Biochemist: The target is a cyanobacterial DUF3143 domain-containing protein, possibly just one domain of it. Its sequence: MPLLSPDAPLYNHTLPQIEQWLKDQGCQQDEAQPHCWHVQRPSWQAELSLDVEQITVRYIAASENRQDVQRSFKYSLSREDIEQAVFSGP

The starting design, a 93-residue minibinder: DFLYFLMRFGRLFSGFTLKQLISFFKSFMEFIEENGIDFEDDPEDYHEIFEEFIEEFAKRNNIKFSESKHRKAKYFLIKFILFFLYHEEEESQ

Computed backbone of the complex, before any changes:
Amino acid sequence: MPLLSPDAPLYNHTLPQIEQWLKDQGCQQDEAQPHCWHVQRPSWQAELSLDVEQITVRYIAASENRQDVQRSFKYSLSREDIEQAVFSGP
Amino acid sequence: DFLYFLMRFGRLFSGFTLKQLISFFKSFMEFIEENGIDFEDDPEDYHEIFEEFIEEFAKRNNIKFSESKHRKAKYFLIKFILFFLYHEEEESQ
């Protein structure tokens, strides 16, 4: 069976595959807003939102003045690229 | 919120990629807008519309729907309408 590689665009994955990938990264899905995910790492935390054409990550209180830092990544980027960009932190 | 809906109900299409799911929904919105379809509390009027859209989408995208997947697609569209027209149901009659 051919498997989608980490080089495959994120949107070429099924929703169960994307959900499992986020769980493998340590994210927890919000029960009330299932398109929203939370991740806590030793030095940072973030909220991820699956939007229509992109994934948006908001690093909570990550700036010098404890303001949030937000970044967005198109689903056409590979799963591996998005993984490195998002989970490396602010 | 569209992705909220997809993550909540989109598992009905567990074999579709995210790209295919987004395309399905966008095509449905275009279809109802192009045909001037106004959703109300008459399920029989919606039934033919859903079948027509699903057939057109399948042909355009070279996808074959089994009867099971066709029923799931109709259910998904019904859930979409009920979810985004929830306010209308409360005000109906």

Where does it sit?

Structural biologist: Mainly with its first two helices against the target's Y11 to E19, Q33 to H35, L50 to E53, and Y75. The site mixes hydrophobic side chains with polar and acidic ones. Every structure and binding outcome here is computed, not measured.

Biochemist: What happens with L3M, F16V and F50V in the binder?

Structural biologist: Predicted binding is improved, and this variant becomes the incumbent. M3, in helix 1, meets the target's H35, L50, D51 and V52, as leucine did. Position 16 still only grazes the target, and 50 lies away from it. A few neighboring contacts disappear, so the contacts don't explain the gain.

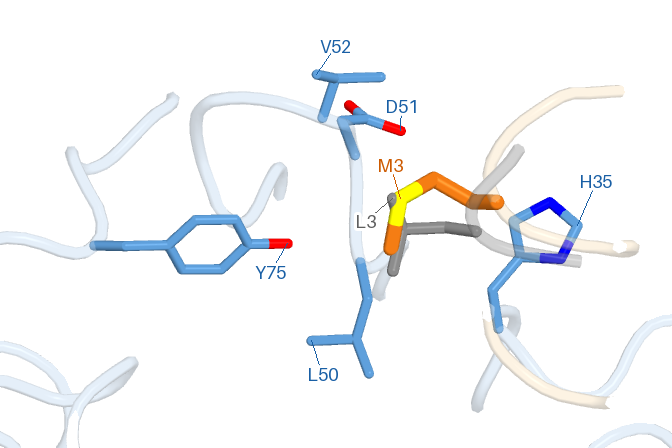
L3M beside the target's H35, L50, D51, V52 and Y75, with the old side chain gray, the new one orange and target residues blue. Here and below, any dashes link polar atoms that lie close in one sampled model; the text counts only contacts that most of the models share.

Biochemist: And L18V, L21F and I22E?

Structural biologist: That is predicted to bind far worse, with no reliable placement on the target. In helix 2, L18 nestled against the target's Y11, I18 and Y75, L21 against L15, and I22 against V52 and Y75. Reshaping this hydrophobic face and adding a charge probably spoils the fit.

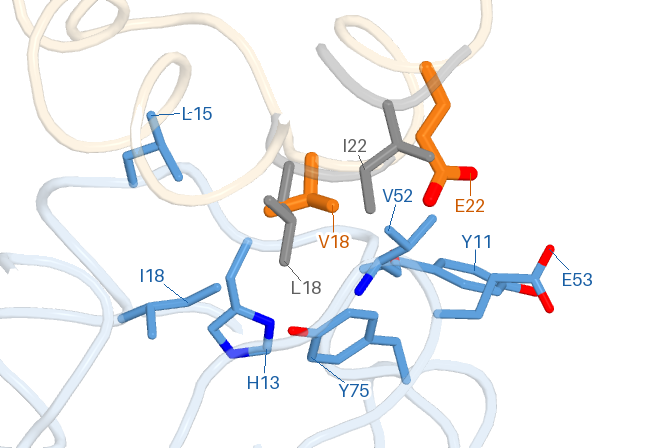
L18V and I22E with the target's Y11, H13, L15, I18, V52, E53 and Y75.

Biochemist: How about M7V, S14P and D41T?

Structural biologist: The calculation favors them, so all three carry forward. V7 keeps the target's P34 and H35 but gives up L15 and L50. Loop residue P14 settles against the target's P16, which serine only brushed, and binder D1 regains a hydrogen bond to target H35. T41 is off the interface. Proline may stiffen the loop, though no edit is isolated.

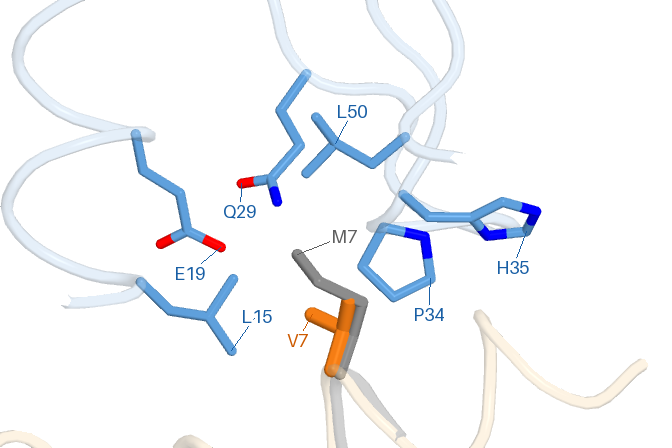
M7V with the target's L15, E19, Q29, P34, H35 and L50.

Biochemist: M3Y, R8S and L21H?

Structural biologist: Expect a much weaker binder. Y3 keeps only the target's H35, losing L50, D51 and V52. H21 loses target L15, and S8 a faint touch on P34. A bulky ring at 3 and a polar one at 21 may suit these hydrophobic spots poorly.

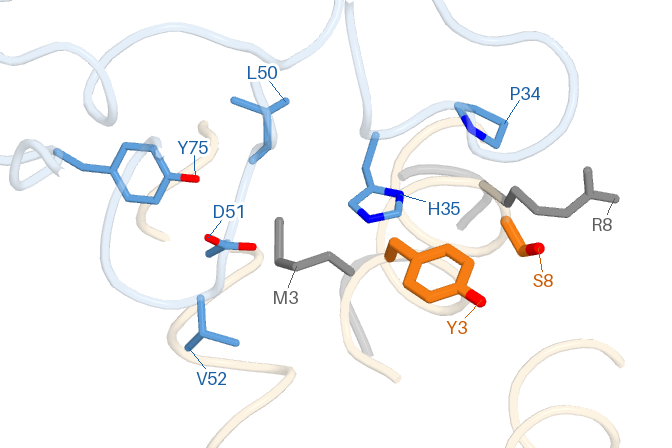
M3Y and R8S with the target's P34, H35, L50, D51, V52 and Y75.

Biochemist: What do F2M and P14G do?

Structural biologist: They reduce predicted binding. M2 still reaches the target's V52, but G14 only skims T14 and P16. Glycine removes proline's ring and probably loosens the loop.

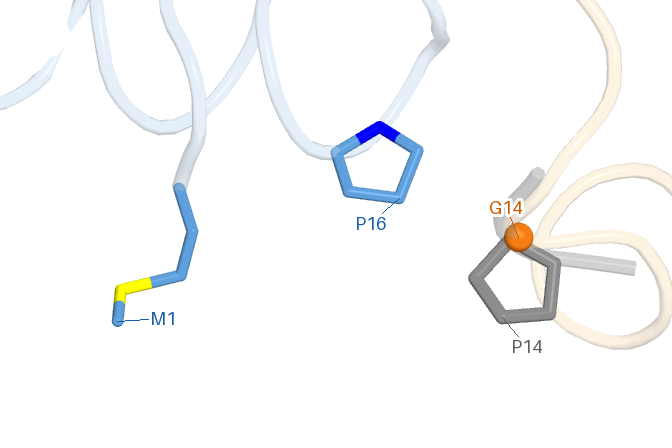
P14G with the target's M1 and P16.

Biochemist: V16Y with L21F?

Structural biologist: The calculation strongly disfavors the pair. Y16 stays as marginal as valine, while F21 hardly reaches the target's L15, which leucine rested against. The aromatic rings may be too bulky here.

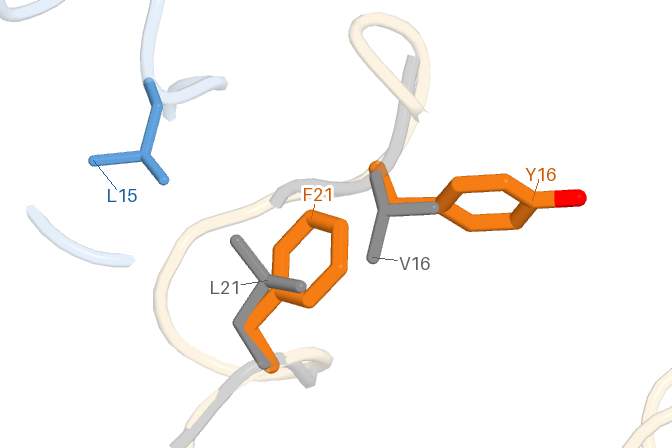
V16Y and L21F with the target's L15.

Biochemist: What about D1E and G10D?

Structural biologist: Predicted binding falls sharply. E1 loses the hydrogen bond to the target's H35. D10, in helix 1, presses on target L15, where glycine left room, and binder P14 loses target P16. A carboxylate against leucine is plausibly costly and may displace the loop.

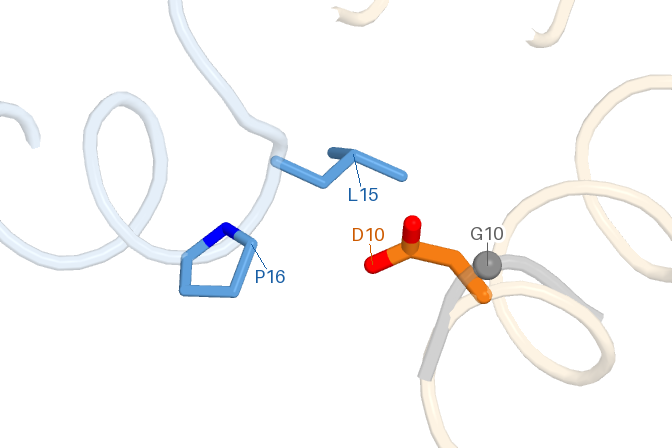
G10D with the target's L15 and P16.

Biochemist: F2M again, with A58E?

Structural biologist: This variant is predicted to bind worse. M2 retains the target's V52, and position 58, in helix 3, is outside the interface. Both variants with F2M lose ground, hinting that phenylalanine's flat ring covers that valine better.

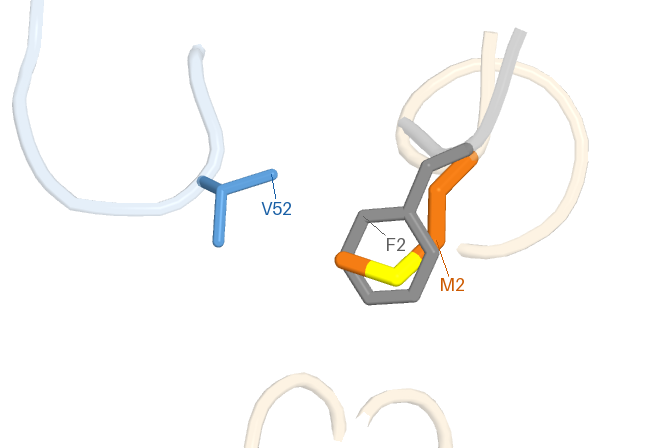
F2M with the target's V52.

Biochemist: And F53Q with F65I?

Structural biologist: That is expected to be a stronger binder, and it becomes the incumbent. Neither position, in helix 3 and a later loop, contacts the target consistently before or after. Any benefit is presumably indirect, perhaps through the binder's fold.

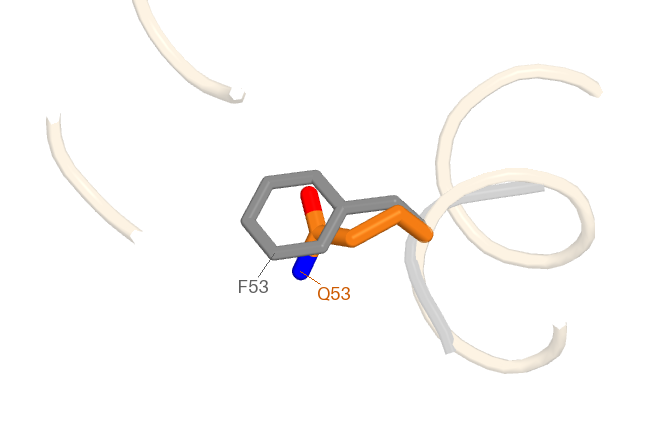
F53Q, with no target residue close enough to be drawn.

Biochemist: How do V7P, L18A and K26P fare?

Structural biologist: Predicted binding is greatly reduced, and the complex has no dependable arrangement. V7 lay against the target's P34 and H35, and K26 formed a salt bridge with E53. L18 combined hydrophobic contacts with backbone hydrogen bonds to target Y11 and H13. Alanine removes most of that side chain, and the prolines could disrupt both helices.

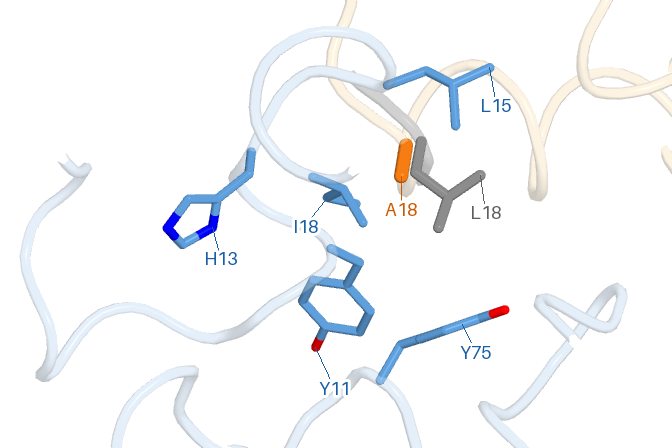
L18A with the target's Y11, H13, L15, I18 and Y75.

Biochemist: Y4N, L6Y and P14F?

Structural biologist: The calculation disfavors them. N4 trades the target's P34 for Q33 and a hydrogen bond to H35. Y6 grazes target V52 instead of L15, while binder F2 loses V52 and F14 slips from target P16. The new polar bond apparently cannot repay the lost packing.

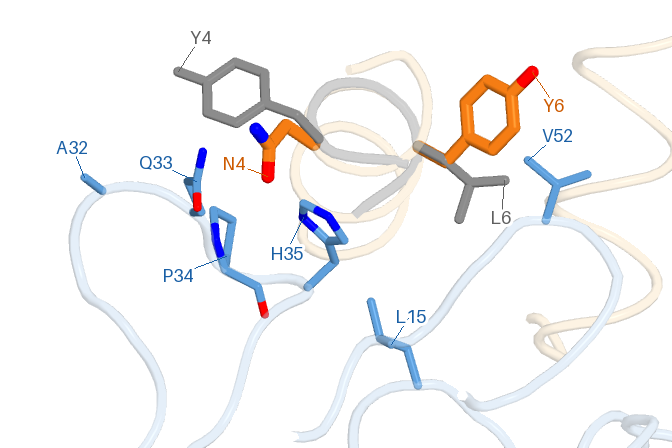
Y4N and L6Y with the target's L15, A32, Q33, P34, H35 and V52.

Biochemist: What if P14F comes with V7Y?

Structural biologist: That is expected to be a weaker binder. Y7 adds contacts with the target's L15, E19 and L50, and hydrogen bonds to E19 and Q29, but F14 again only brushes P16. Losing proline may outweigh the additions, or tyrosine may itself fit poorly.

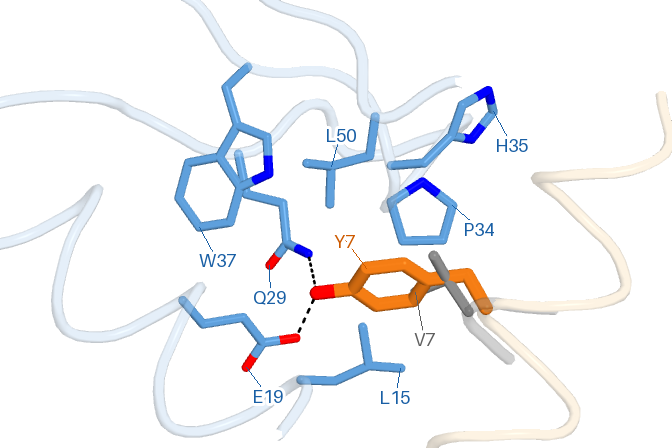
V7Y with the target's L15, E19, Q29, P34, H35, W37 and L50.

Biochemist: M3L, P14Q and K19S?

Structural biologist: They are predicted to bind much worse. L3 keeps methionine's partners, and S19 keeps its contact and backbone hydrogen bond with the target's Y11. Q14 largely loses target P16, while binder R11 gains a salt bridge to E19 and a hydrogen bond to Q29. The contacts don't account for so large a drop.

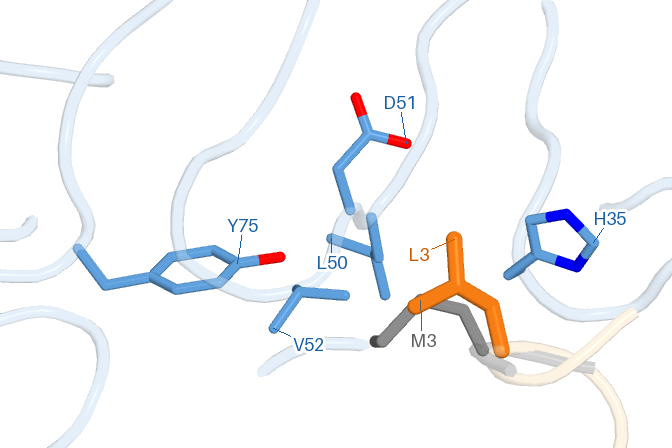
M3L with the target's H35, L50, D51, V52 and Y75.

Biochemist: G15A and L82Q?

Structural biologist: Predicted binding improves, giving a new incumbent. A15 skims the target's T14 as glycine did, and Q82, in helix 4, is clear of the target. Alanine might steady the loop. Binder D1 loses its hydrogen bond to target H35, so that bond seems dispensable.

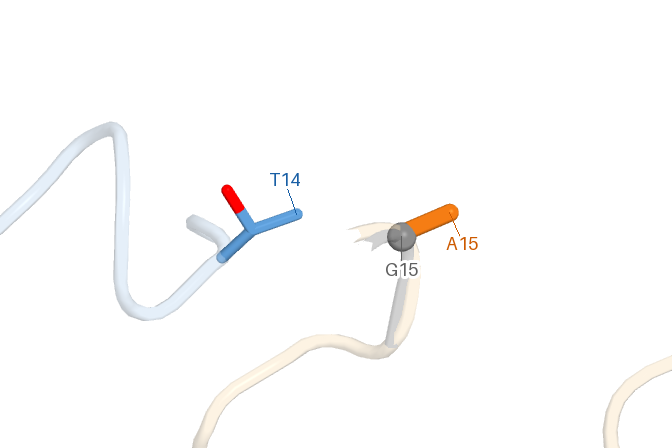
G15A with the target's T14.

Biochemist: What about A15T, P43L and E44K?

Structural biologist: This variant is disfavored by the calculation. T15 still just grazes the target's T14, and positions 43 and 44, in helix 3, remain outside the interface. The contacts offer no explanation.

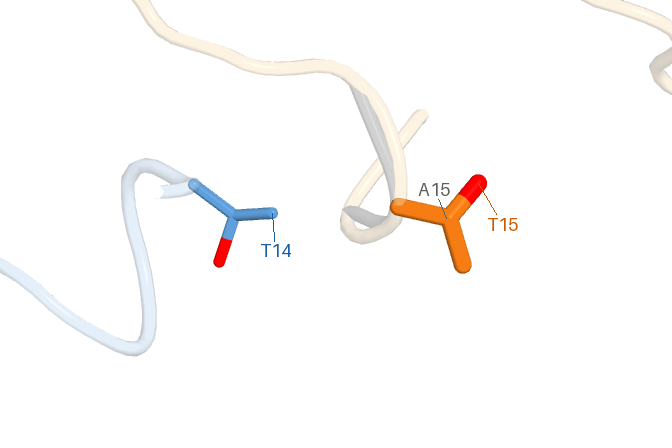
A15T with the target's T14.

Biochemist: And F2Y with R8E?

Structural biologist: Predicted binding is reduced. Y2 keeps the target's V52, but binder I22 loses it. R8 lay faintly against target E31 and P34, and E8 brushes only P34. The added hydroxyl may disturb the packing, or the acidic surface may repel glutamate.

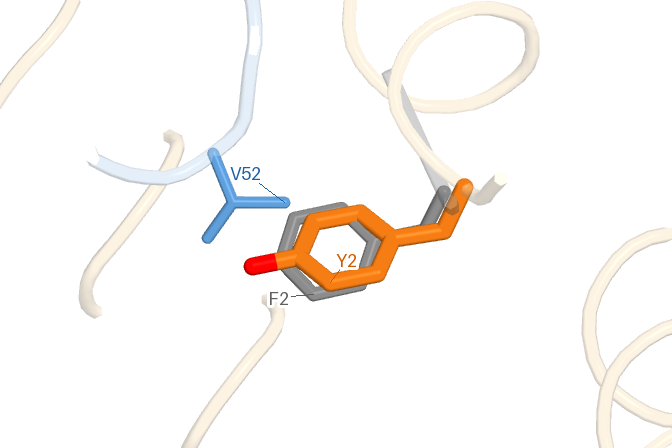
F2Y with the target's V52.

Biochemist: Which design comes out best overall?

Structural biologist: The incumbent carrying L3M, M7V, S14P, G15A, F16V, D41T, F50V, F53Q, F65I and L82Q. It is predicted to bind far better than the start, with a confidently modelled interface. Its sequence: DFMYFLVRFGRLFPAVTLKQLISFFKSFMEFIEENGIDFETDPEDYHEIVEEQIEEFAKRNNIKISESKHRKAKYFLIKFIQFFLYHEEEESQ

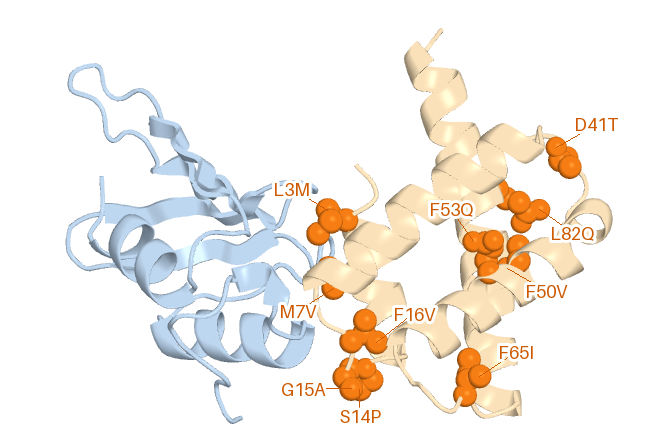
The final complex, with the target pale blue, the binder pale orange and side chains that differ from the start as orange spheres.

Biochemist: So what does this target want from a binder?

Structural biologist: The predictions favor two hydrophobic contact areas, though grouped edits make each preference an inference. In and just before helix 1, they favor phenylalanine at 2 against the target's V52, methionine at 3 across H35 and L50 to V52, and tyrosine at 4 and valine at 7 by P34.

In helix 2, they favor aliphatic side chains: L18 against the target's Y11, I18 and Y75, L21 against L15, and I22 against V52 and Y75. Backbone hydrogen bonds from binder 18 and 19 to the target's Y11 region, and binder K26's salt bridge to E53, complete that face. The connecting loop does best with proline at 14 against target P16, followed by small residues.

The predictions argue against shrinking L18, rings at 21, acids at 10 or 22, prolines within the contacting helices, and replacing P14. Extra hydrogen bonds or salt bridges do not rescue predicted binding in the variants that give up that proline.